# Shaping a nanobody against a phenylacetic acid degradation protein

The target is a phenylacetic acid degradation protein from Bacillales bacteria. The site spans several beta strands and nearby loops, where nonpolar surfaces lie among charged side chains.

Target sequence: MVQKPGNRVESLNAFNRLLGIRVLEETPDGARAELVVRPEFFNSMEGIVHGGVVATLLDVVMGHAAAPHQDGVQQSVTAEFKVNFLRPATGERLVAASRIVKRGRRLVVATAEAYGGDGALVAVALGTYALRGEVGR

Starting nanobody (VHH) sequence: DVQLVESGGGLVQPGGSLRLSCVASGFPISDYIMGWVRQAPGKGLEWVSEIIAEGSTSYADSVKGRFAISRDNAKNTLYLQMNRLKPEDTAVYYCARGEVRSLEFVYAGQGTQVTVSS

Modelled complex:
Amino acid sequence: MVQKPGNRVESLNAFNRLLGIRVLEETPDGARAELVVRPEFFNSMEGIVHGGVVATLLDVVMGHAAAPHQDGVQQSVTAEFKVNFLRPATGERLVAASRIVKRGRRLVVATAEAYGGDGALVAVALGTYALRGEVGR
Amino acid sequence: DVQLVESGGGLVQPGGSLRLSCVASGFPISDYIMGWVRQAPGKGLEWVSEIIAEGSTSYADSVKGRFAISRDNAKNTLYLQMNRLKPEDTAVYYCARGEVRSLEFVYAGQGTQVTVSS
Repeated sequence: MVQKPGNRVESLNAFNRLLGIRVLEETPDGARAELVVRPEFFNSMEGIVHGGVVATLLDVVMGHAAAPHQDGVQQSVTAEFKVNFLRPATGERLVAASRIVKRGRRLVVATAEAYGGDGALVAVALGTYALRGEVGR
Repeated sequence: DVQLVESGGGLVQPGGSLRLSCVASGFPISDYIMGWVRQAPGKGLEWVSEIIAEGSTSYADSVKGRFAISRDNAKNTLYLQMNRLKPEDTAVYYCARGEVRSLEFVYAGQGTQVTVSS
């Protein structure tokens, strides 16, 4: 196998593990994540991934960009995010990548894109993440 | 029909530069993950670089700072600028669409040979 190793990030989030979401990279400017599609993820149209799965992947990847995990524990919570679905999500894997738009004192705004197995852009998102564990001054 | 056609390879001395091009047809590259992978003689495929729809780029550690991926969406063409070339960069370079970083791409071209030799 000739895969480039990224900085792996472990998460204690049981839902992310249930979906098989793997966060492959976290940097100050963004994050990247993937999941392997399983039949349980399909909506009522065979072979098309449920929008909720796509949305969860996008939310996870933006949250990781907004605040790196510490000891497997998330350091932000989602205040809001919006997803625009552009194409049906198909294929054996989904990949998402996020980028920071604005890093405020308590709130971080990020964007993200999700891609289907053929590399097609299937969704875009914009989200706001509230930092936790900040000193209460 | 999806086609990817690479060009711009050749023989170059260590320290030299080359610019690879990949003309895509059948789809708009601006809406897809696009990237470069390479295969050195007797070796497996290695991911080199990718660009996503938003325009963000990523690079393998072995080429960071030396290679630059770019695209011209109006010409539906992907580029790889390769600077400060080393003998270990010798490979066939493929333009690919798909999960390029994980080498699970769906489409790739026929490749273009890059040879770095003194």

Residues are numbered sequentially along each chain, with no antibody numbering scheme. The site's strands carry target E25, R32, R93, V95, R99, E113 and Y115, and a loop runs from G116 to L121. Each variant is built on the best design so far and ranked against it. All structures and binding effects here are computed, so however plausible, they remain unmeasured predictions.

## 1. L103->M

L103->M gives a poorer predicted binder than the starting design. Binder L103 has no steady contact with the target, and the methionine variant cannot be placed with confidence, so the contacts offer no explanation.

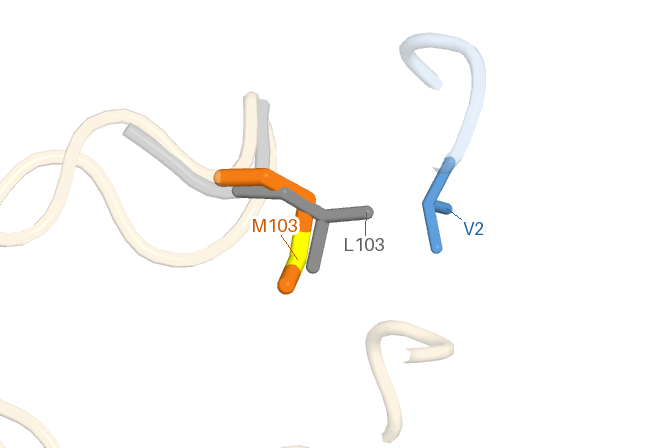
L103->M near target V2, with the old side chain in gray, the new one in orange and the target in blue. In every panel, a dashed line is a polar contact in that particular model; some don't hold up in repeat predictions, and the text doesn't count them.

## 2. I33->L + R101->T

With I33->L + R101->T, predicted binding is about the same, and the starting design stays. Leucine preserves the isoleucine's packing against target Y115 and G119 and its backbone hydrogen bond to G119. Threonine trades the arginine's salt bridge with target E25 for a hydrogen bond to target R93. The pose shifts, and new contacts near the target's N-terminus may offset those lost elsewhere.

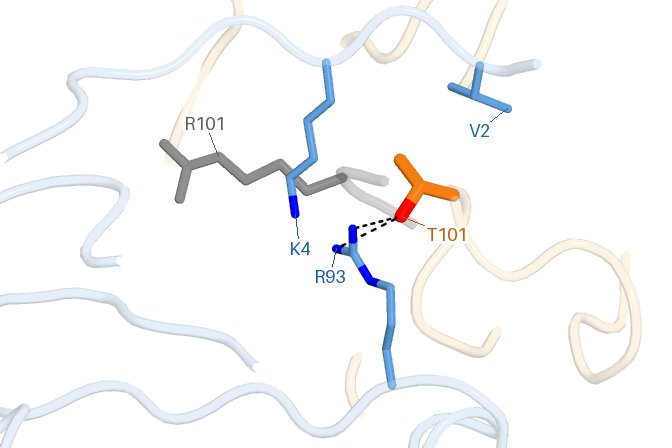
R101->T with target V2, K4 and R93, the old binder laid onto the new pose.

## 3. Y32->E + A53->K

Y32->E + A53->K is expected to reduce affinity greatly. Binder Y32 hydrogen-bonds to target R87 and rests on G119 and A120, while binder A53 fits against target Y115 and L121. The variant has no reliable pose. Putting charges against these largely nonpolar surfaces is probably costly, though either replacement could be responsible.

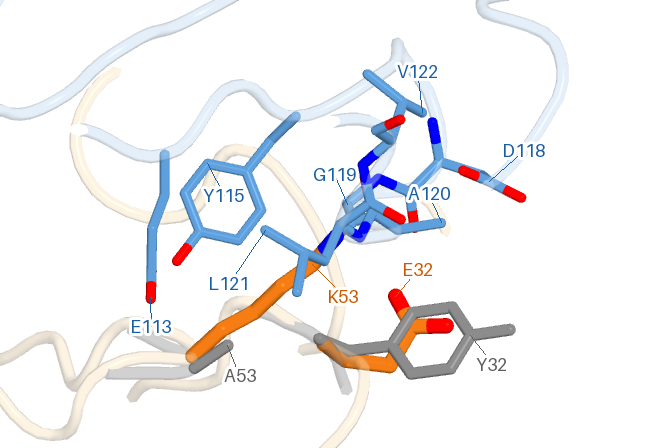
Y32->E + A53->K laid onto the earlier design's pose, with target Y115, G119, A120 and L121.

## 4. R101->K + L103->D

The R101->K + L103->D variant is predicted to bind more weakly. Binder R101 pairs with target E25 and lies against target R32. Lysine keeps the charge but lacks arginine's flat end group, and aspartate adds a negative charge nearby. The resulting pose is too uncertain to show which matters.

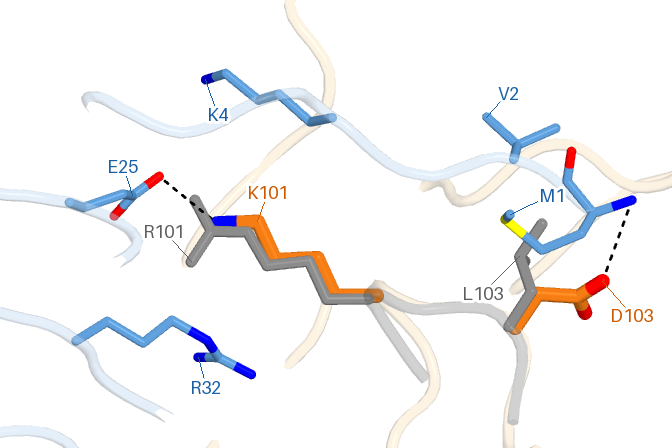
R101->K + L103->D with target V2, K4, E25 and R32.

## 5. R101->H + S102->R

R101->H + S102->R makes a poorer predicted binder. Histidine loses the salt bridge to target E25 and only grazes the surface. Binder position 102, previously without a steady partner, gains a salt bridge to target E34 but also approaches the target's positive R22 and R93. The gains apparently fail to cover the costs.

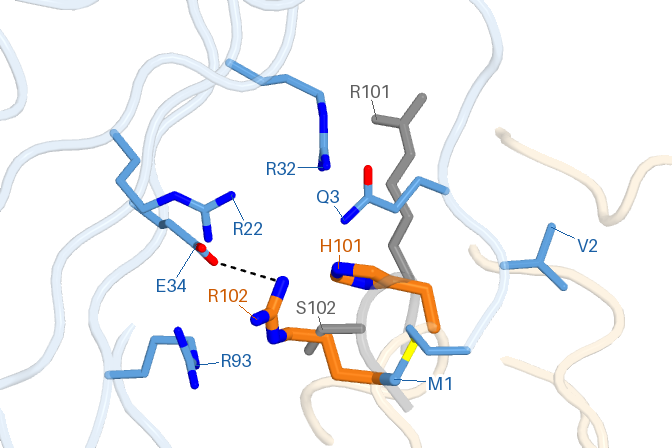
R101->H + S102->R with target M1, R22, R32, E34 and R93.

## 6. E99->L

With E99->L, the nanobody is predicted to bind far more tightly, making this the best design so far. The glutamate forms a salt bridge with target R93, but also sits near the negative E34 and against the nonpolar V95. Leucine keeps the packing on target R93 and V95 and adds G117. Removing a repulsion and improving the nonpolar fit seem to be worth more than the salt bridge.

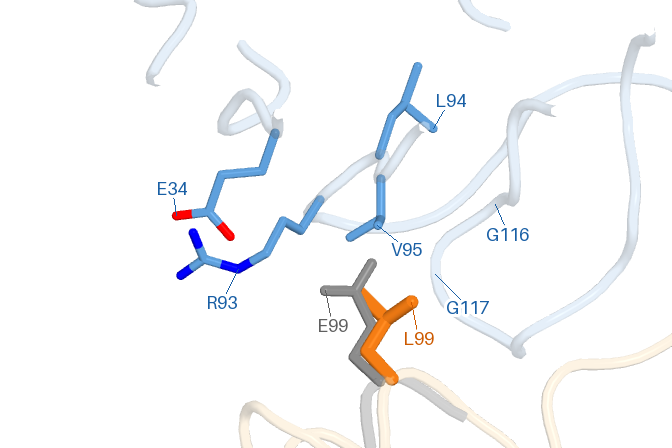
E99->L with target E34, R93, V95 and G117.

## 7. G98->N

G98->N is expected to reduce affinity sharply. Both residues only brush target G117, D118 and G119, but with asparagine, the neighboring binder L99 loses target G117, and packing on target L121 and R93 is also disturbed. Glycine may allow a close approach or a backbone shape that asparagine cannot match.

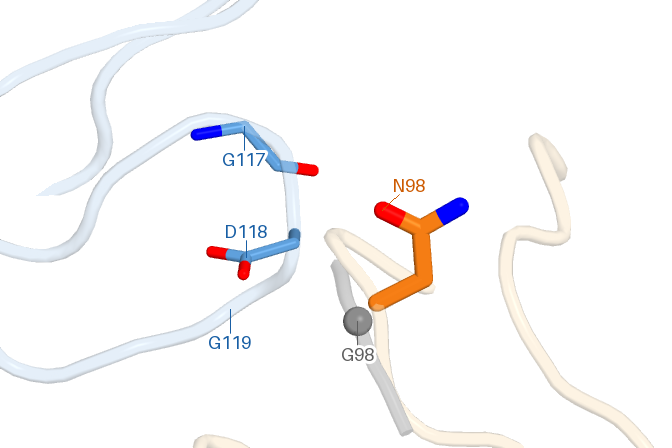
G98->N beside target G117, D118 and G119.

## 8. I33->T

The I33->T variant is a far poorer predicted binder. Binder I33 lies against target Y115 and G119. Threonine is similarly branched but smaller and polar, so it probably covers the tyrosine ring less well. No dependable pose is available to check that reading.

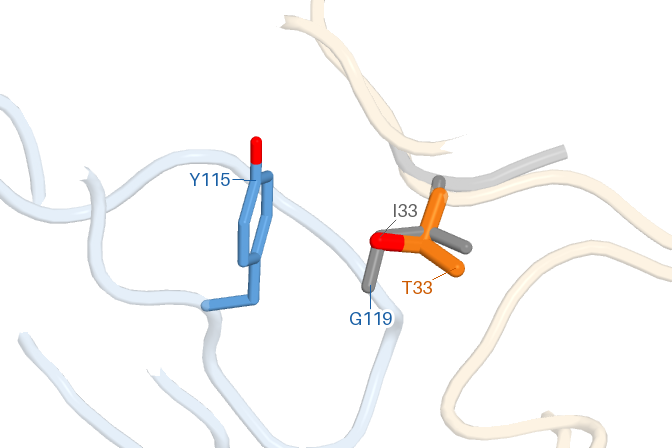
I33->T with target Y115 and G119.

## 9. R101->D

R101->D is predicted to make binding much weaker. Reversing the charge removes the salt bridge to target E25, which would now repel this side chain. In a shifted pose, aspartate pairs with target K4 and R93, and binder W47 meets the target's N-terminal segment. New salt bridges alone are evidently no sign of a better design.

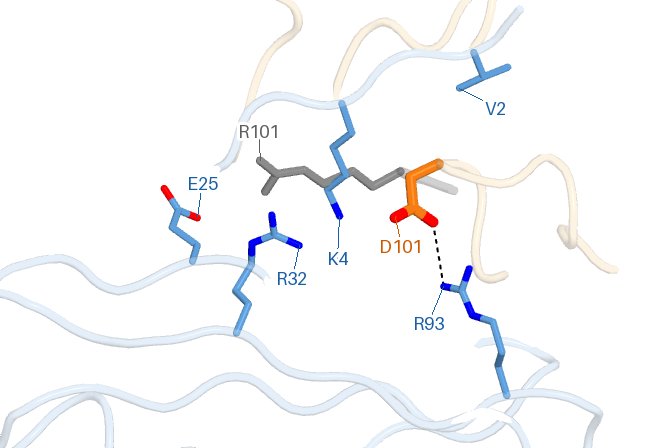
R101->D with target K4, E25, R32 and R93.

## 10. A53->S + L99->E

A53->S + L99->E yields a much poorer predicted binder. Serine retains alanine's contacts with target Y115 and L121. Glutamate regains the salt bridge to target R93 but loses G117. Since this undoes variant 6, position 99 is the likelier cause, although serine may contribute.

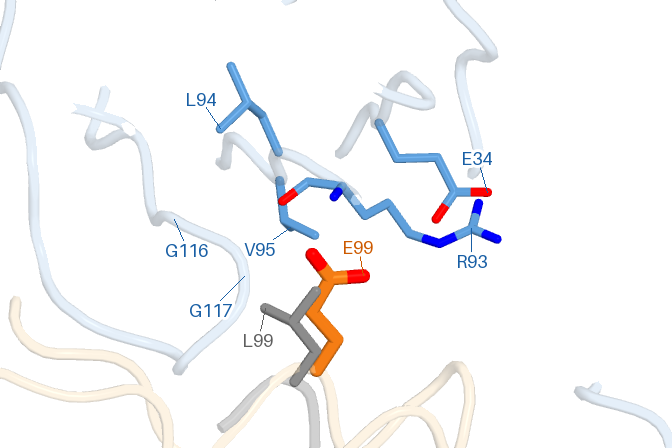
L99->E with target E34, R93, V95 and G117.

## 11. A53->V

A53->V leaves predicted affinity essentially unchanged, so alanine stays. Both residues touch target Y115 and L121 and hydrogen-bond to Y115 through their backbone. There seems to be room for a slightly larger nonpolar side chain, but no reward for it.

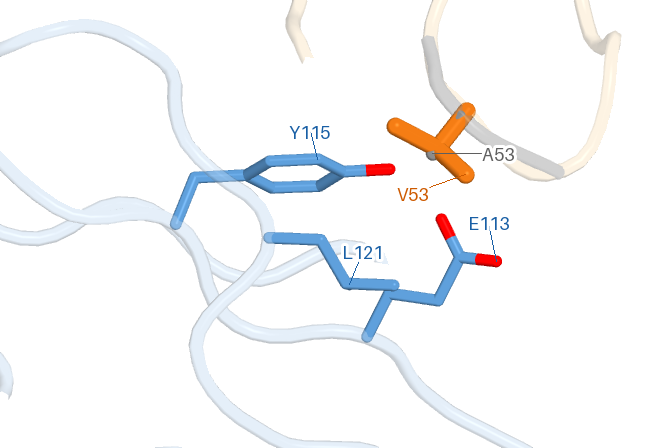
A53->V with target E113, Y115 and L121.

## 12. I52->L + E54->L

I52->L + E54->L is expected to enhance affinity, and both replacements join L99 in the best design so far. Binder position 52 remains against target Y115. At binder position 54, leucine gives up a salt bridge to target R99 and a backbone hydrogen bond to target E113, while still touching E113 and now reaching L121. Trading charge for packing may help again, but neither replacement is tested alone.

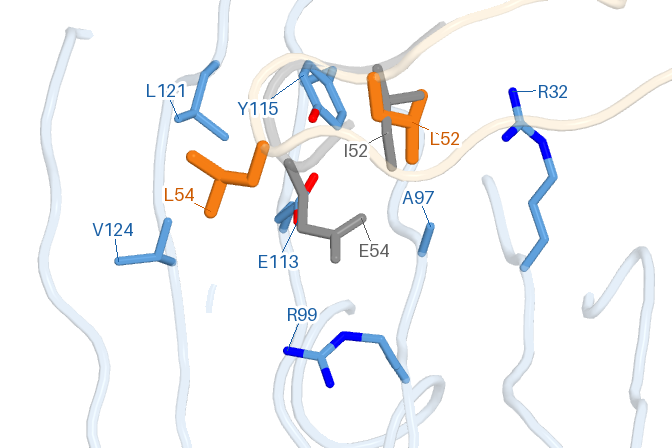
I52->L + E54->L with target R99, E113, Y115 and L121.

## 13. V106->L

The V106->L variant is predicted to bind about equally well and is not carried forward. Valine rests against target D118, whereas leucine finds no steady partner. Binder R97 loses its hydrogen bond to the backbone of target D118, while binder S102 gains one to target R93, so the changes may roughly cancel.

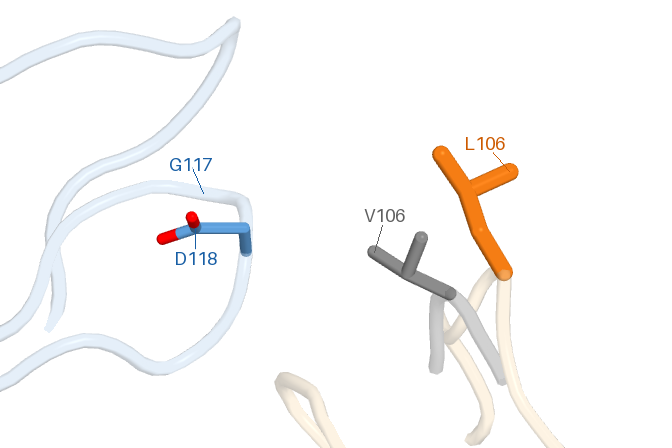
V106->L near target G117 and D118.

## 14. D31->E + E104->R

D31->E + E104->R produces a better predicted binder, which becomes the best design so far. Binder position 31 keeps its backbone hydrogen bond with target L121 but loses a salt bridge to target R87. Binder position 104 still lies against target R93, now with a like charge in place of a salt bridge. Both changes look unfavorable, and the contacts do not explain the gain.

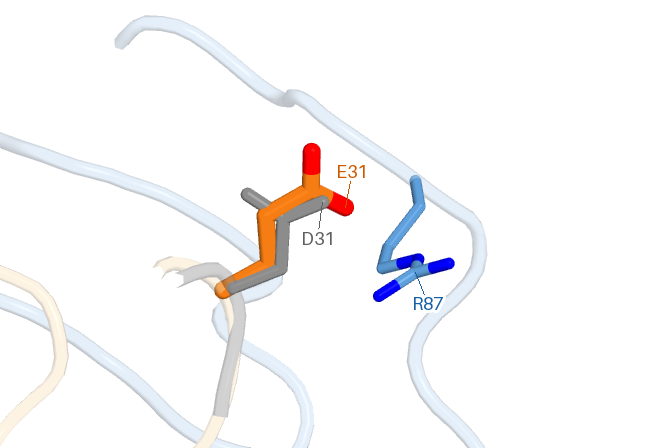
D31->E with target R87.

## 15. Y32->Q + R101->K

With Y32->Q + R101->K, the nanobody is predicted to bind more weakly. Glutamine touches target A120 and hydrogen-bonds to its backbone, but loses the tyrosine's packing on G119. Lysine keeps arginine's contacts with target E25 and R32. Binder R97 also loses its hydrogen bond to target D118. The missing aromatic ring is a plausible cause, though lysine cannot be excluded.

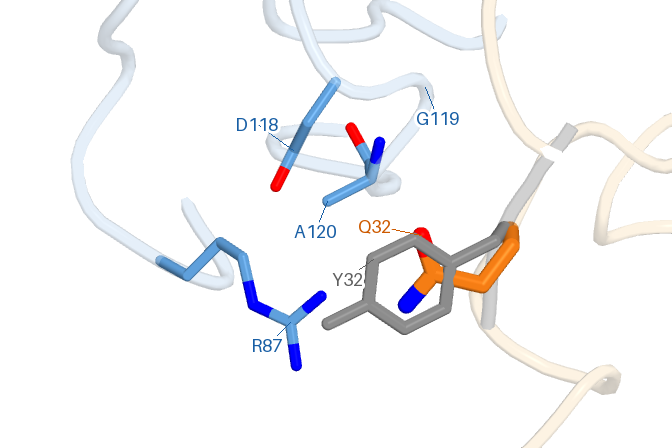
Y32->Q with target R87, D118, G119 and A120.

## 16. A53->I + L54->G

A53->I + L54->G is expected to reduce affinity by a large margin. Isoleucine keeps alanine's contacts with target Y115 and L121, but glycine hardly reaches target E113, where leucine had packed. The hydrogen bond from binder R97 to target D118 goes too. With valine tolerated at binder position 53, suspicion falls on glycine, although isoleucine's extra bulk may also matter.

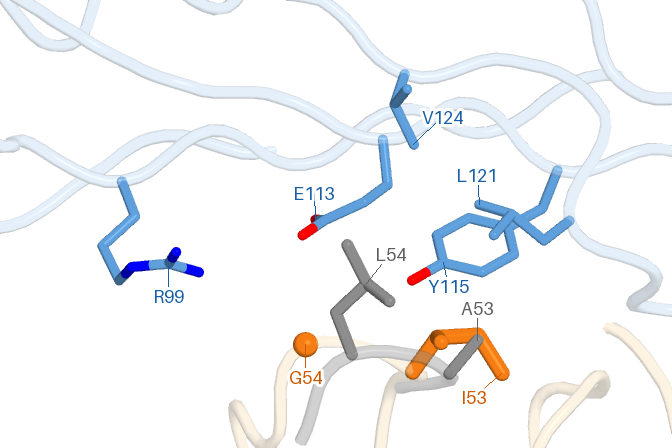
A53->I + L54->G with target R99, E113, Y115 and L121.

## 17. I33->T

I33->T, now made on the design from variant 14, gives a poorer predicted binder. This time the contacts can be read: threonine keeps its contact with target Y115 and the backbone hydrogen bond to G119, but no longer packs against G119. That suggests isoleucine's nonpolar bulk adds something beyond the backbone bond.

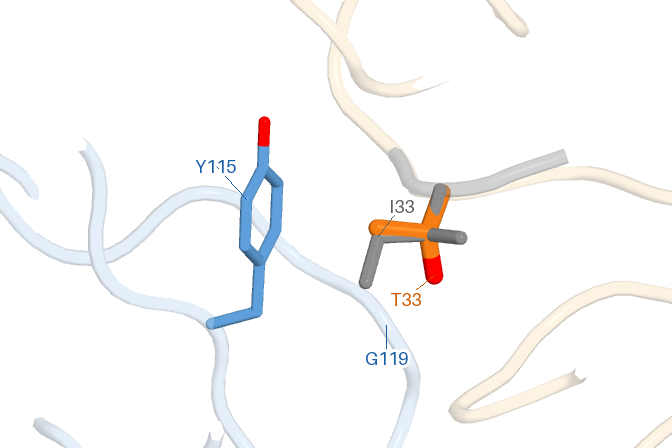
I33->T beside target Y115 and G119.

## The best design

Variant 14 ranks highest and is predicted to bind far more tightly than the start, with a confidently modelled interface. It carries D31->E + I52->L + E54->L + E99->L + E104->R.

Final sequence: DVQLVESGGGLVQPGGSLRLSCVASGFPISEYIMGWVRQAPGKGLEWVSEILALGSTSYADSVKGRFAISRDNAKNTLYLQMNRLKPEDTAVYYCARGLVRSLRFVYAGQGTQVTVSS

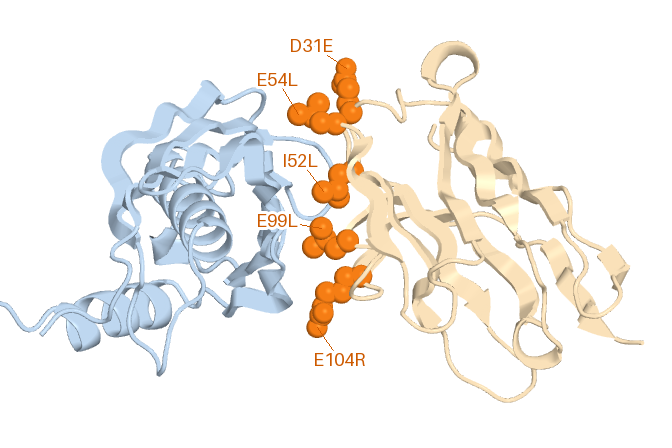
The final complex, with the target in pale blue, the binder in pale orange and side chains that differ from the start as orange spheres.

## What this target wants from a binder

The predictions favor nonpolar packing across the site. The clearest case is leucine at binder position 99, against target R93, V95 and G117. Around target Y115, they favor binder I33, L52 and a small nonpolar residue at 53, either alanine or valine. Binder L54 extends this patch to target E113, though its benefit is seen only together with L52.

The target loop from G117 to L121 is held by backbone hydrogen bonds from binder positions 31 and 33, packing from binder Y32, and a salt bridge from binder R97 to target D118. Glycine is favored over asparagine at binder position 98. Binder R101 pairs with target E25, though threonine is tolerated there alongside I33->L in a shifted pose. Binder E31 and R104 are favored as a pair, for unclear reasons.

The predictions argue against negative charge at binder positions 99 and 101 and threonine at 33. On the weaker evidence of paired replacements, they also discourage removing the ring at 32, adding a charge at 53 or stripping the side chain from 54. On this surface, a salt bridge can be worth giving up for a nonpolar side chain that fits.